# Reading a Helical Interface, One Mutation at a Time

The target is a tetratricopeptide repeat protein from Streptomyces, and the binder is a 91-residue minibinder. Nobody has measured binding here: every structure and every effect described below comes from a structure prediction model.

Target sequence: MRGRRPRRGPRERAGNAPHSGGRPQRTDLRLNAQGRHPEAEALAREALAAHRELDRFTVVLRLGLARSLNGQSRHEEALAEAERTDELHRGLPEEQRGPETGAIQLATATALLGLDRSTEARTHAETAHAACRAAFGPAHHRTSEARELLDRMQGA

Starting binder sequence: MSSEDEEREAVREDLAELIAILARVLRKMREAGLSEASIRRIIHLYIRYFKLIFGEDEFRPVFKDFDFDSWFKDFEGFKYFEEEFYEFEED

Predicted structure:
């Protein structure tokens, strides 16, 4: 075991010693980024089963599910989940809605592109970029993701 | 304040709002009679999902400043909720 705990952490000598598996949080945070989409899917489905309310948190969970399905190239399923998510999001009282419009549109565009529905995908990706930029600004990683998707469609 | 600082602050405020929603749901589960052990399992699940979706760097400052005592008055499971959020600050 290596100088992990910083407890104010004296001892990081020679750099931090690696430890097996890292902290669980770091491992979990990398699931979709490292292509571990089935683990992200399983976690989202388990969370949805436990979360009985139909509120903004349900929107967040279903969005995560849609993204994991897109990551597995299960685009028909991802599209269906993104559409359900959009219905729930738009149906929430205004004061209960969060800034998920852009991310929902991004998941929709990604699914449509995977289904070879490029004209529809582009429309949704443009909407996603505008919404993400409005909600989070131009530097946010979600805004960059939407821009990258648009760039890919220009090459297609 | 720079444009980037404003964007980061907006993200943190949004995360705090999501945590408030979670706290309200957990309170409803307690009122519905779910056991402390069941609620603890659900808290662990929500924490893992939050960290997966939002990333630890955006997530951790919000939880350090969130007023769990105000939201979880008389909820014995609060200790486990707080412990789960802080256990992963270590290397």
């Amino acid at each position: 075991m290596r100088g992990r705990r910083p407890r104010r952490g004296p001892r990081e000598r020679a750099g931090n010693a690696p430890h097996s598996g890292g902290r669980p949080q770091r491992t979990d945070l990398r699931l979709n980024a490292q292509g571990r989409h089935p683990e992200a899917e399983a976690l989202a489905r388990e969370a949805l089963a436990a979360h009985r309310e139909l509120d903004r948190f349900t929107v967040v969970l279903r969005l995560g599910l849609a993204r994991s399905l897109n990551g597995q190239s299960r685009h028909e399923e991802a599209l269906a989940e993104a559409e359900r998510t959009d219905e729930l999001h738009r149906g929430l009282p205004e004061e209960q809605r969060g800034p998920e419009t852009g991310a929902i549109q991004l998941a929709t565009a990604t699914a449509l592109l995977g289904l070879d529905r490029s004209t529809e995908a582009r429309t949704h990706a443009e909407t996603a970029h505008a919404a993400c930029r409005a909600a989070f600004g131009p530097a946010h990683h979600r805004t960059s993701e939407a821009r990258e998707l648009l760039d890919r469609m220009q090459g297609a | 304040m720079s444009s980037e600082d404003e964007e980061r602050e907006a993200v943190r405020e949004d995360l705090a709002e999501l945590i408030a929603i979670l706290a309200r749901v957990l309170r409803k589960m307690r009122e519905a009679g779910l056991s402390e052990a069941s609620i603890r399992r659900i808290i662990h699940l929500y924490i893992r999902y939050f960290k997966l979706i939002f990333g630890e760097d955006e997530f951790r400052p919000v939880f350090k400043d969130f007023d769990f005592d105000s939201w979880f008055k008389d909820f014995e499971g609060f200790k486990y909720f707080e412990e789960e959020f802080y256990e992963f600050e270590e290397d």

## The site

Tetratricopeptide repeats are built from pairs of helices, which often serve as surfaces for binding other proteins. In the starting model, two binder helices do most of the work. Helix 1 lies along the target's His51, Arg56 and Val60, with binder Asp14 in a salt bridge to Arg56. Helix 2 covers a greasy patch made by the target's Ala40, Leu43, Ala44 and Phe57. Farther off, binder Asp91 touches the target's Pro6.

Each trial is compared with the incumbent, the best design so far.

## Helix 1 and the Leu43 patch

Q: Trial 1 makes two mutations, Asp14 to Gly in helix 1 and Glu56 to Ser in helix 3. What happens to the interface?

A: The pair is expected to reduce affinity, so the incumbent stays. Asp14 had a salt bridge with the target's Arg56 and contact with Pro99, though it also sat near Glu100, a like charge. Glu56 had no lasting contact. The variant's placement is too uncertain to read new contacts from. Glycine cannot offer a charge to Arg56, which may matter, but the two mutations are not separated.

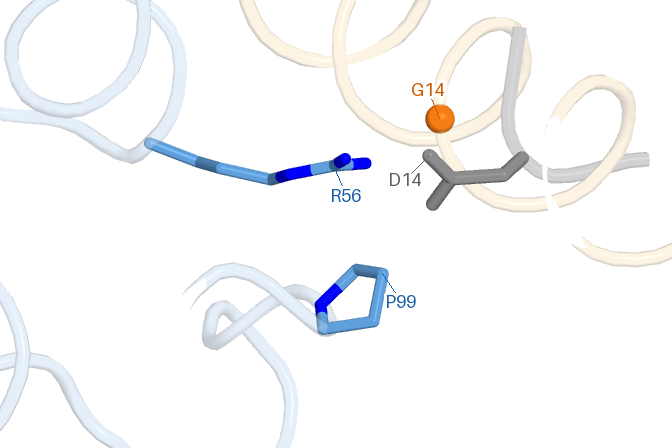
Asp14 to Gly, with the variant laid onto the earlier pose: old side chain gray, new one orange, and the target's Arg56 and Pro99 blue. Each close-up shows one of several predicted models, with close polar atoms joined by dashes; the description keeps to bonds found in a majority of the models.

Q: Trial 2 combines Ala10 to Leu in helix 1 with Leu52 to Val in helix 2. Is the new pairing an improvement?

A: It is expected to enhance affinity, and both mutations are carried forward. Leu10 now grazes the target's Phe136, where Ala10 touched nothing steadily. Residue 52 keeps its contact with the target's Leu43 but trades Ala40 for Leu31. The binder also shifts, bringing its Val25 against the target's Glu53. Added greasy surface at position 10 may help, though the share due to each mutation is unknown.

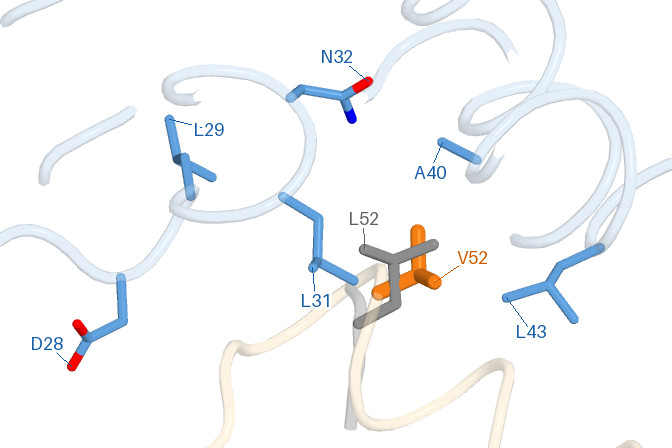
Leu52 to Val beside the target's Leu31, Asn32, Ala40 and Leu43.

Q: Trial 3 changes one residue, Leu22 to Ala, in helix 1. Does the smaller side chain suit the site?

A: Yes, according to the model: the mutation is expected to enhance affinity and joins the incumbent. Both the old leucine and the new alanine rest against the target's Phe57. The pose shifts, and binder Ile42 gains contact with the target's Ala50. A smaller side chain may simply leave more room at this spot.

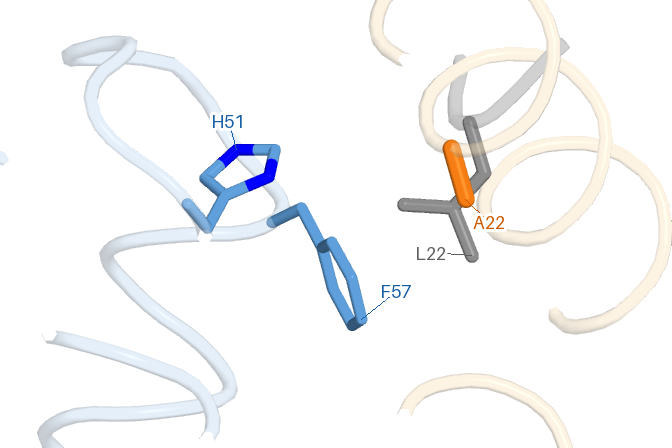
Leu22 to Ala near the target's His51 and Phe57.

Q: Trial 4 pairs Leu18 to Phe in helix 1 with Gly55 to Asp in a loop. How does the interface respond?

A: Affinity is expected to fall sharply, and neither mutation is kept. Leu18 had nestled among the target's Arg56, Phe57 and Val60, while Gly55 only brushed Arg30. With both changes, the model no longer places the binder reliably. The bulk of phenylalanine may be hard to fit at position 18, but Asp55 arrived with it and could share the blame.

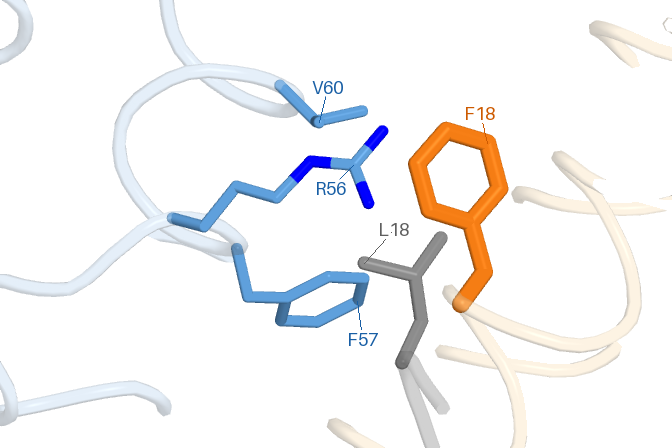
Leu18 to Phe beside the target's Arg56, Phe57 and Val60.

## Loops, helix ends and Glu46

Q: Trial 5 alters two loop residues, Ser35 to Pro and Glu89 to Asp. Can changes here matter?

A: The pair is expected to enhance affinity, and both become part of the incumbent. Neither position has a lasting target contact before or after. The pose shifts, and binder Tyr49 even loses a hydrogen bond to the backbone of the target's Val60. The contacts therefore do not explain the gain.

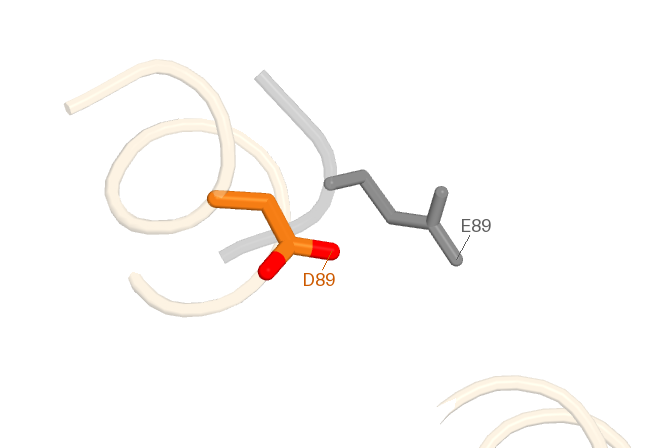
Glu89 to Asp, with the old binder laid onto the new pose; no target residue is near enough to draw.

Q: Trial 6 introduces Leu10 to Thr in helix 1 and Arg48 to Met in helix 2. What do these swaps do?

A: Together they are expected to reduce affinity by a large margin, so the incumbent is unchanged. Leu10 had light contact with the target's Phe136 and His140, and Arg48 held a salt bridge with the target's Glu46. The variant has no dependable pose. Methionine has no charge to pair with Glu46, a plausible part of the loss, although the threonine cannot be ruled out.

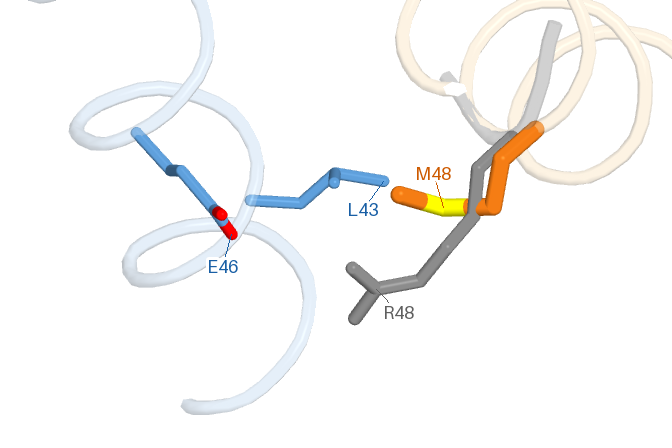
Arg48 to Met, with the variant laid onto the earlier pose, near the target's Leu43 and Glu46.

Q: Trial 7 puts Met29 to Glu in helix 1 together with Asp89 to Leu in a loop. Is a new charge useful here?

A: The combination is expected to reduce affinity strongly, and the incumbent stands. Met29 had grazed the target's Ala50; Glu29 grazes Arg52 instead. Residue 89 touches nothing steadily either way. As the pose shifts, binder Val52 gains the target's Ala40 while Tyr49 loses Phe57. An acid near Arg52 looks favorable on charge alone, so the contacts offer no clear reason for so large a drop.

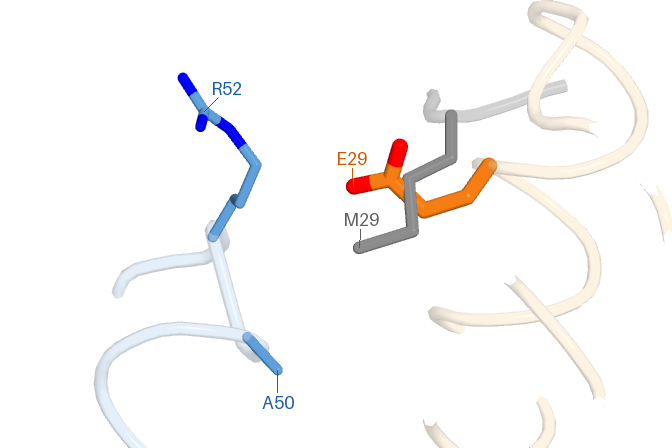
Met29 to Glu near the target's Ala50 and Arg52.

## The histidine corner and the helix 2 face

Q: Trial 8 makes two helix 1 mutations, Val11 to Lys and Asp14 to Glu. How do they change this end of the binder?

A: They are expected to enhance affinity, and both are carried forward. Val11 had no steady contact, whereas Lys11 lies against the target's His141. Asp14 gives up its salt bridge with the target's Arg56; Glu14 instead hydrogen-bonds to His141 and forms a salt bridge with Arg142. Binder Glu6 and Leu10 gain the target's Ala139, and Ile21 gains Phe57. There are costs: Leu18 leaves Phe57, Val25 leaves Glu53, and Tyr46 loses its hydrogen bond to His51. The new polar contacts may outweigh these losses.

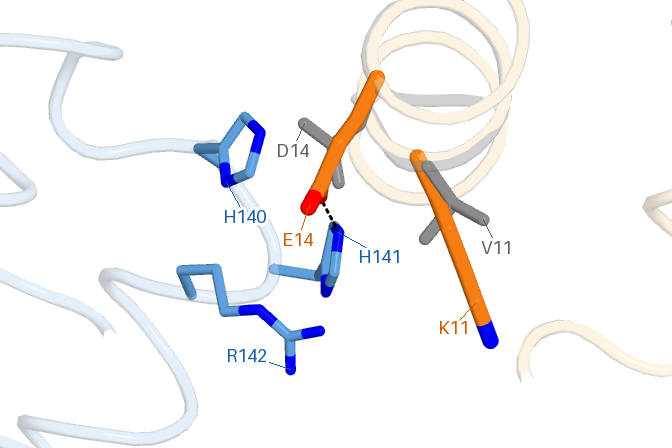
Val11 to Lys and Asp14 to Glu, with the old binder laid onto the new pose, near the target's His140, His141 and Arg142.

Q: Trial 9 tests Phe50 to Val, alone, in helix 2. Will a smaller greasy residue do?

A: Not in this model: the mutation is expected to reduce affinity sharply, and Phe50 remains. It had packed against the target's Phe57, and the variant has no trustworthy placement. Valine is smaller and lacks an aromatic ring, which probably leaves Phe57 with a poorer partner.

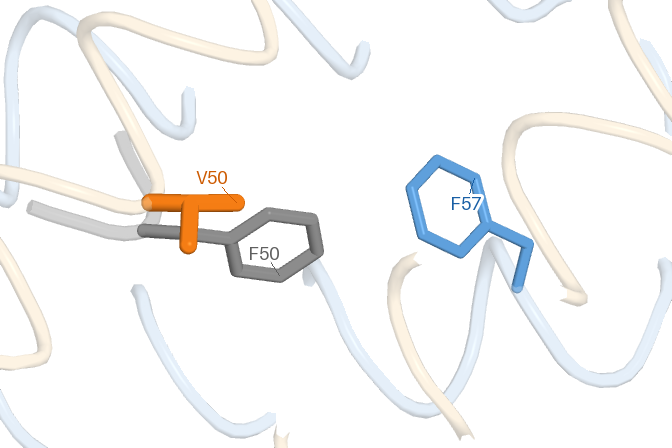
Phe50 to Val, with the variant laid onto the earlier pose, beside the target's Phe57.

Q: Trial 10 combines Tyr49 to Ser and Lys51 to Thr, both in helix 2. What becomes of the patch?

A: A large reduction in affinity is expected, leaving the incumbent as it was. Tyr49 had covered the target's Leu43, Ala44 and Leu61; Lys51 had only skimmed Gln34. No reliable pose emerges for the variant. Serine is too small and polar to replace that aromatic cover, a likely contributor, though Lys51 changed too.

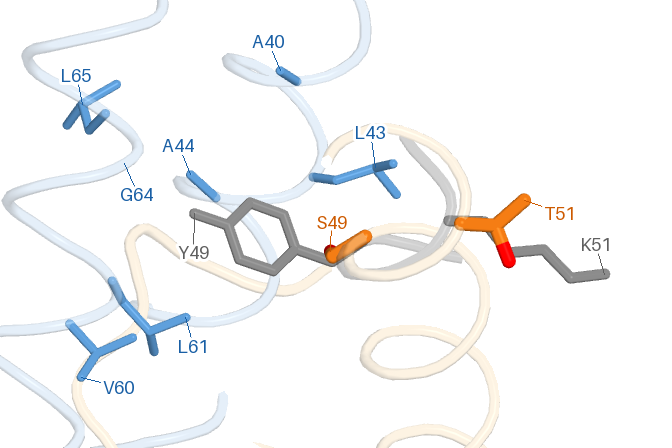
Tyr49 to Ser and Lys51 to Thr, with the variant laid onto the earlier pose, near the target's Leu43, Ala44, Leu61 and Gly64.

Q: Trial 11 joins Glu4 to Val in helix 1 with Leu45 to Ile in helix 2. Does the subtle change at position 45 register?

A: The pair is expected to reduce affinity, and neither mutation is retained. Residue 45 meets the target's Glu46 and Ala47 both before and after, and residue 4 has no lasting contact in either model. The pose moves, but the listed contacts do not account for the loss.

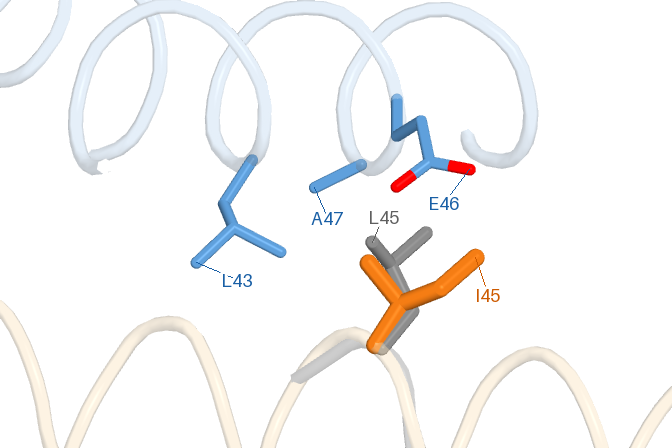
Leu45 to Ile, with the old binder laid onto the new pose, near the target's Leu43, Glu46 and Ala47.

## Supporting residues and the outer edge

Q: Trial 12 includes Lys51 to Arg in helix 2 and Phe81 to Ile in helix 4. What can residues at the margins do?

A: This pair is expected to enhance affinity, and both mutations enter the incumbent. Arg51 loses the faint touch that Lys51 had on the target's Gln34, and residue 81 makes no steady contact in either version. With a shift in pose, binder Glu14 gains a hydrogen bond to the target's His140. That bond may contribute, but how these mutations bring it about is unclear.

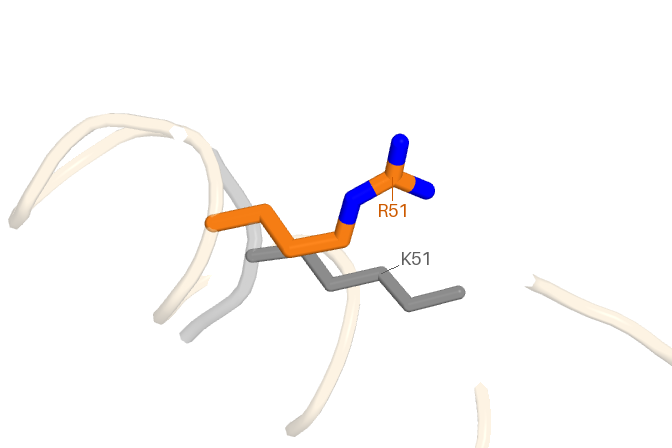
Lys51 to Arg, with no target residue near enough to draw.

Q: Trial 13 changes only Phe72 to Val, in a loop. Does a residue away from the target count?

A: It appears to: the mutation is expected to reduce affinity greatly, so Phe72 stays. Neither side chain has a lasting target contact. The pose shifts, however, and binder Glu14 loses its hydrogen bond to the target's His140. The larger aromatic residue may help support the binder's own shape, an inference the target contacts cannot confirm.

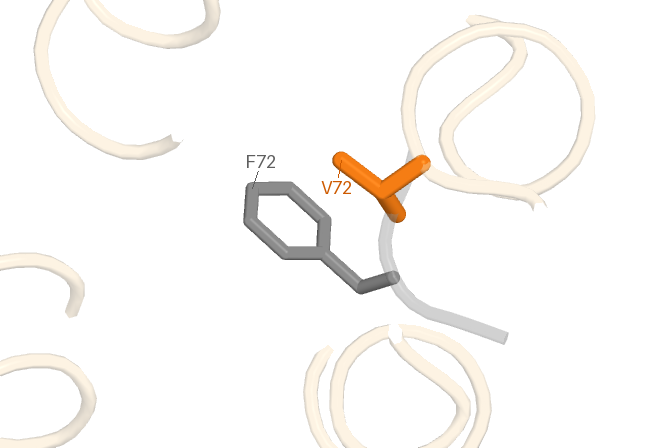
Phe72 to Val, with no target residue near enough to draw.

Q: Trial 14 brings Glu7 to Gln in helix 1 and Asp57 to Phe in helix 3. What follows from removing two acids?

A: Affinity is expected to drop sharply, and both acids remain in the incumbent. Glu7 had rested against the target's His141, and Asp57 had lightly touched Leu29. The variant cannot be placed with confidence. Glutamine lacks the negative charge that may favor the histidine-rich corner, but the effect of Phe57 in the binder is not isolated.

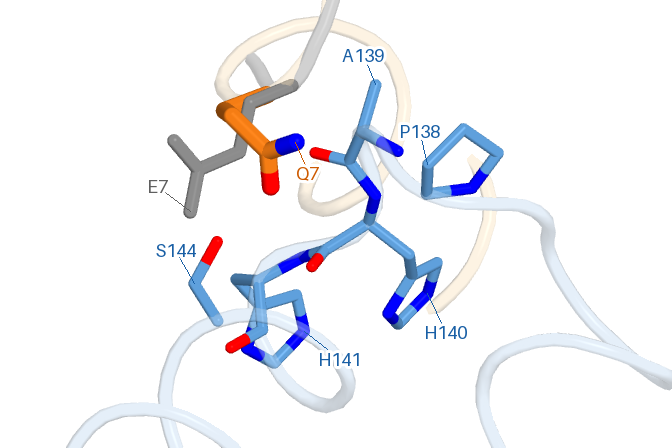
Glu7 to Gln, with the variant laid onto the earlier pose, near the target's Ala139, His140 and His141.

Q: Trial 15 makes Arg8 to Asn in helix 1 and Asp57 to Thr in helix 3. Are these light contacts dispensable?

A: The combined change is expected to reduce affinity by a wide margin, and the incumbent holds. Arg8 had brushed the target's His19 and Asp57 had brushed Leu29; both touches vanish in a clearly different pose. Such faint contacts seem too small to explain the whole effect, and the model does not show which mutation is responsible.

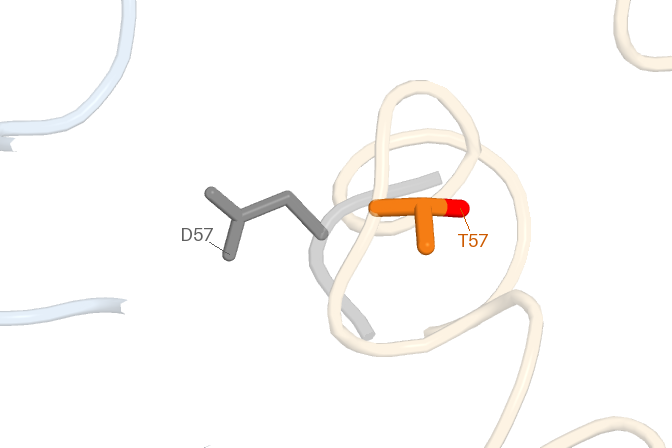
Asp57 to Thr, with the old binder laid onto the new pose; no target residue is near enough to draw.

## Fine fit along both helices

Q: Trial 16 pairs Leu10 to Met in helix 1 with Tyr46 to Phe in helix 2. How much do such close relatives differ?

A: A great deal, by this prediction: the pair is expected to reduce affinity strongly and is not adopted. Residue 10 still meets the target's Ala139 and His140, and residue 46 still meets Ala47 and Phe57. Yet the pose shifts, costing binder Glu6 its contact with Ala139 and Glu14 its hydrogen bond to His140. Those losses may matter, but they do not reveal which mutation is at fault.

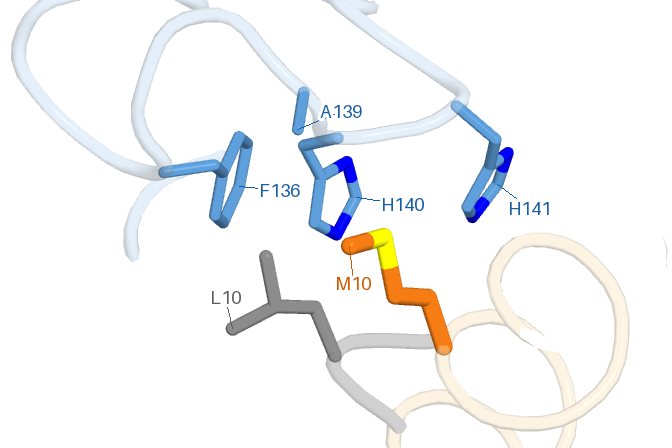
Leu10 to Met near the target's Phe136, Ala139, His140 and His141.

Q: Trial 17 sets Arg8 to Glu in helix 1 alongside Val52 to Ile in helix 2. Is there room for the larger side chain?

A: The pair is expected to reduce affinity sharply, and the incumbent keeps Arg8 and Val52. Val52 had packed among the target's Arg36, Glu39, Ala40 and Leu43, but Ile52 merely grazes Asn32. Arg8 loses its slight touch on His19. Contacts from binder Glu6, Glu7 and Leu10 to the target's Ala139 and His141 disappear as well. Isoleucine's extra bulk may upset the fit, though the charge reversal at position 8 is an equally open explanation.

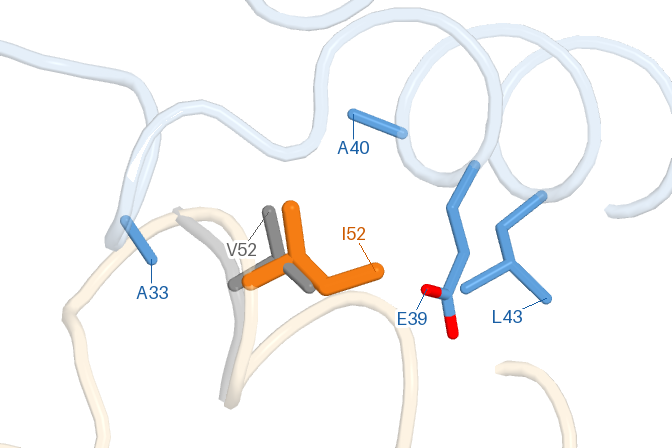
Val52 to Ile, with the old binder laid onto the new pose, near the target's Glu39, Ala40 and Leu43.

Q: Trial 18 groups three mutations: Ile21 to Leu in helix 1, Tyr49 to Phe in helix 2 and Glu56 to Asp in helix 3. What is their joint effect?

A: They are expected to enhance affinity, and all three are carried forward. Leu21 keeps the target's Arg56 and Phe57. Phe49 keeps Leu43, Ala44 and Leu61 and adds Gly64, while residue 56 still has no steady contact. One drawback is that binder Arg24 now sits near the target's Arg56, a like charge. The nonpolar ring of phenylalanine may suit this greasy patch, but the gain belongs to the group.

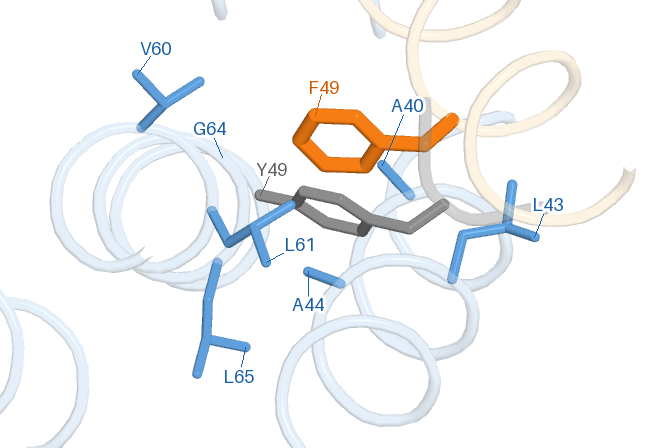
Tyr49 to Phe near the target's Leu43, Ala44, Leu61 and Gly64.

## The finished interface

The incumbent after Trial 18 is the best design overall, and its affinity is expected to be greatly enhanced over the starting design's. The model is confident in its interface.

Final binder sequence: MSSEDEERELKREELAELIALAARVLRKMREAGLPEASIRRIIHLYIRFFRVIFGDDEFRPVFKDFDFDSWFKDFEGFKYIEEEFYEFDED

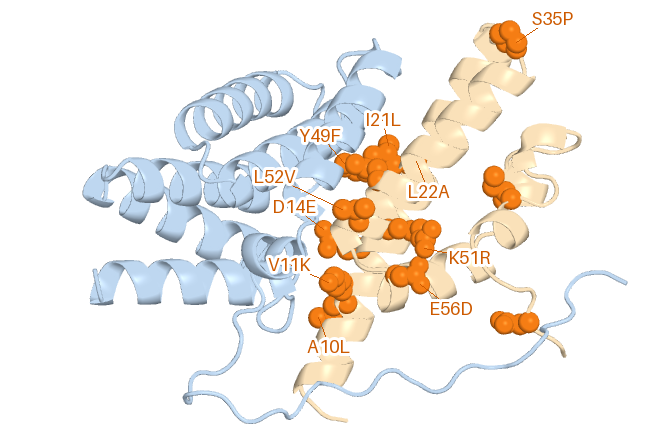
The whole final complex, with the target pale blue, the binder pale orange and the side chains that differ from the start shown as orange spheres.

## What this target wants from a binder

The predictions favor a greasy helix 2 face. Phe50 against the target's Phe57 has the clearest support, since its change to valine was tested alone. Position 49 favors an aromatic residue over the target's Leu43, Ala44 and Leu61: tyrosine and phenylalanine both appear in strong designs, while serine came with a large predicted loss, in company with another mutation. Valine is the favored choice at 52 and leucine at 45, though the evidence for both comes from paired changes.

Along helix 1, a small alanine at 22 is favored beside Phe57, again from a mutation tested alone. Leucine is favored at 10 and 18, with less certainty. Near the target's His140, His141 and Arg142, the predictions favor acids at 7 and 14, with Lys11 alongside; these too were never tested singly.

What to avoid is trimming the aromatic at 50, or putting a small polar residue at 49. Phe72 also deserves protection: it touches no target residue steadily, yet changing it alone brings a large predicted loss. A binder's supporting residues can matter as much as those at the surface.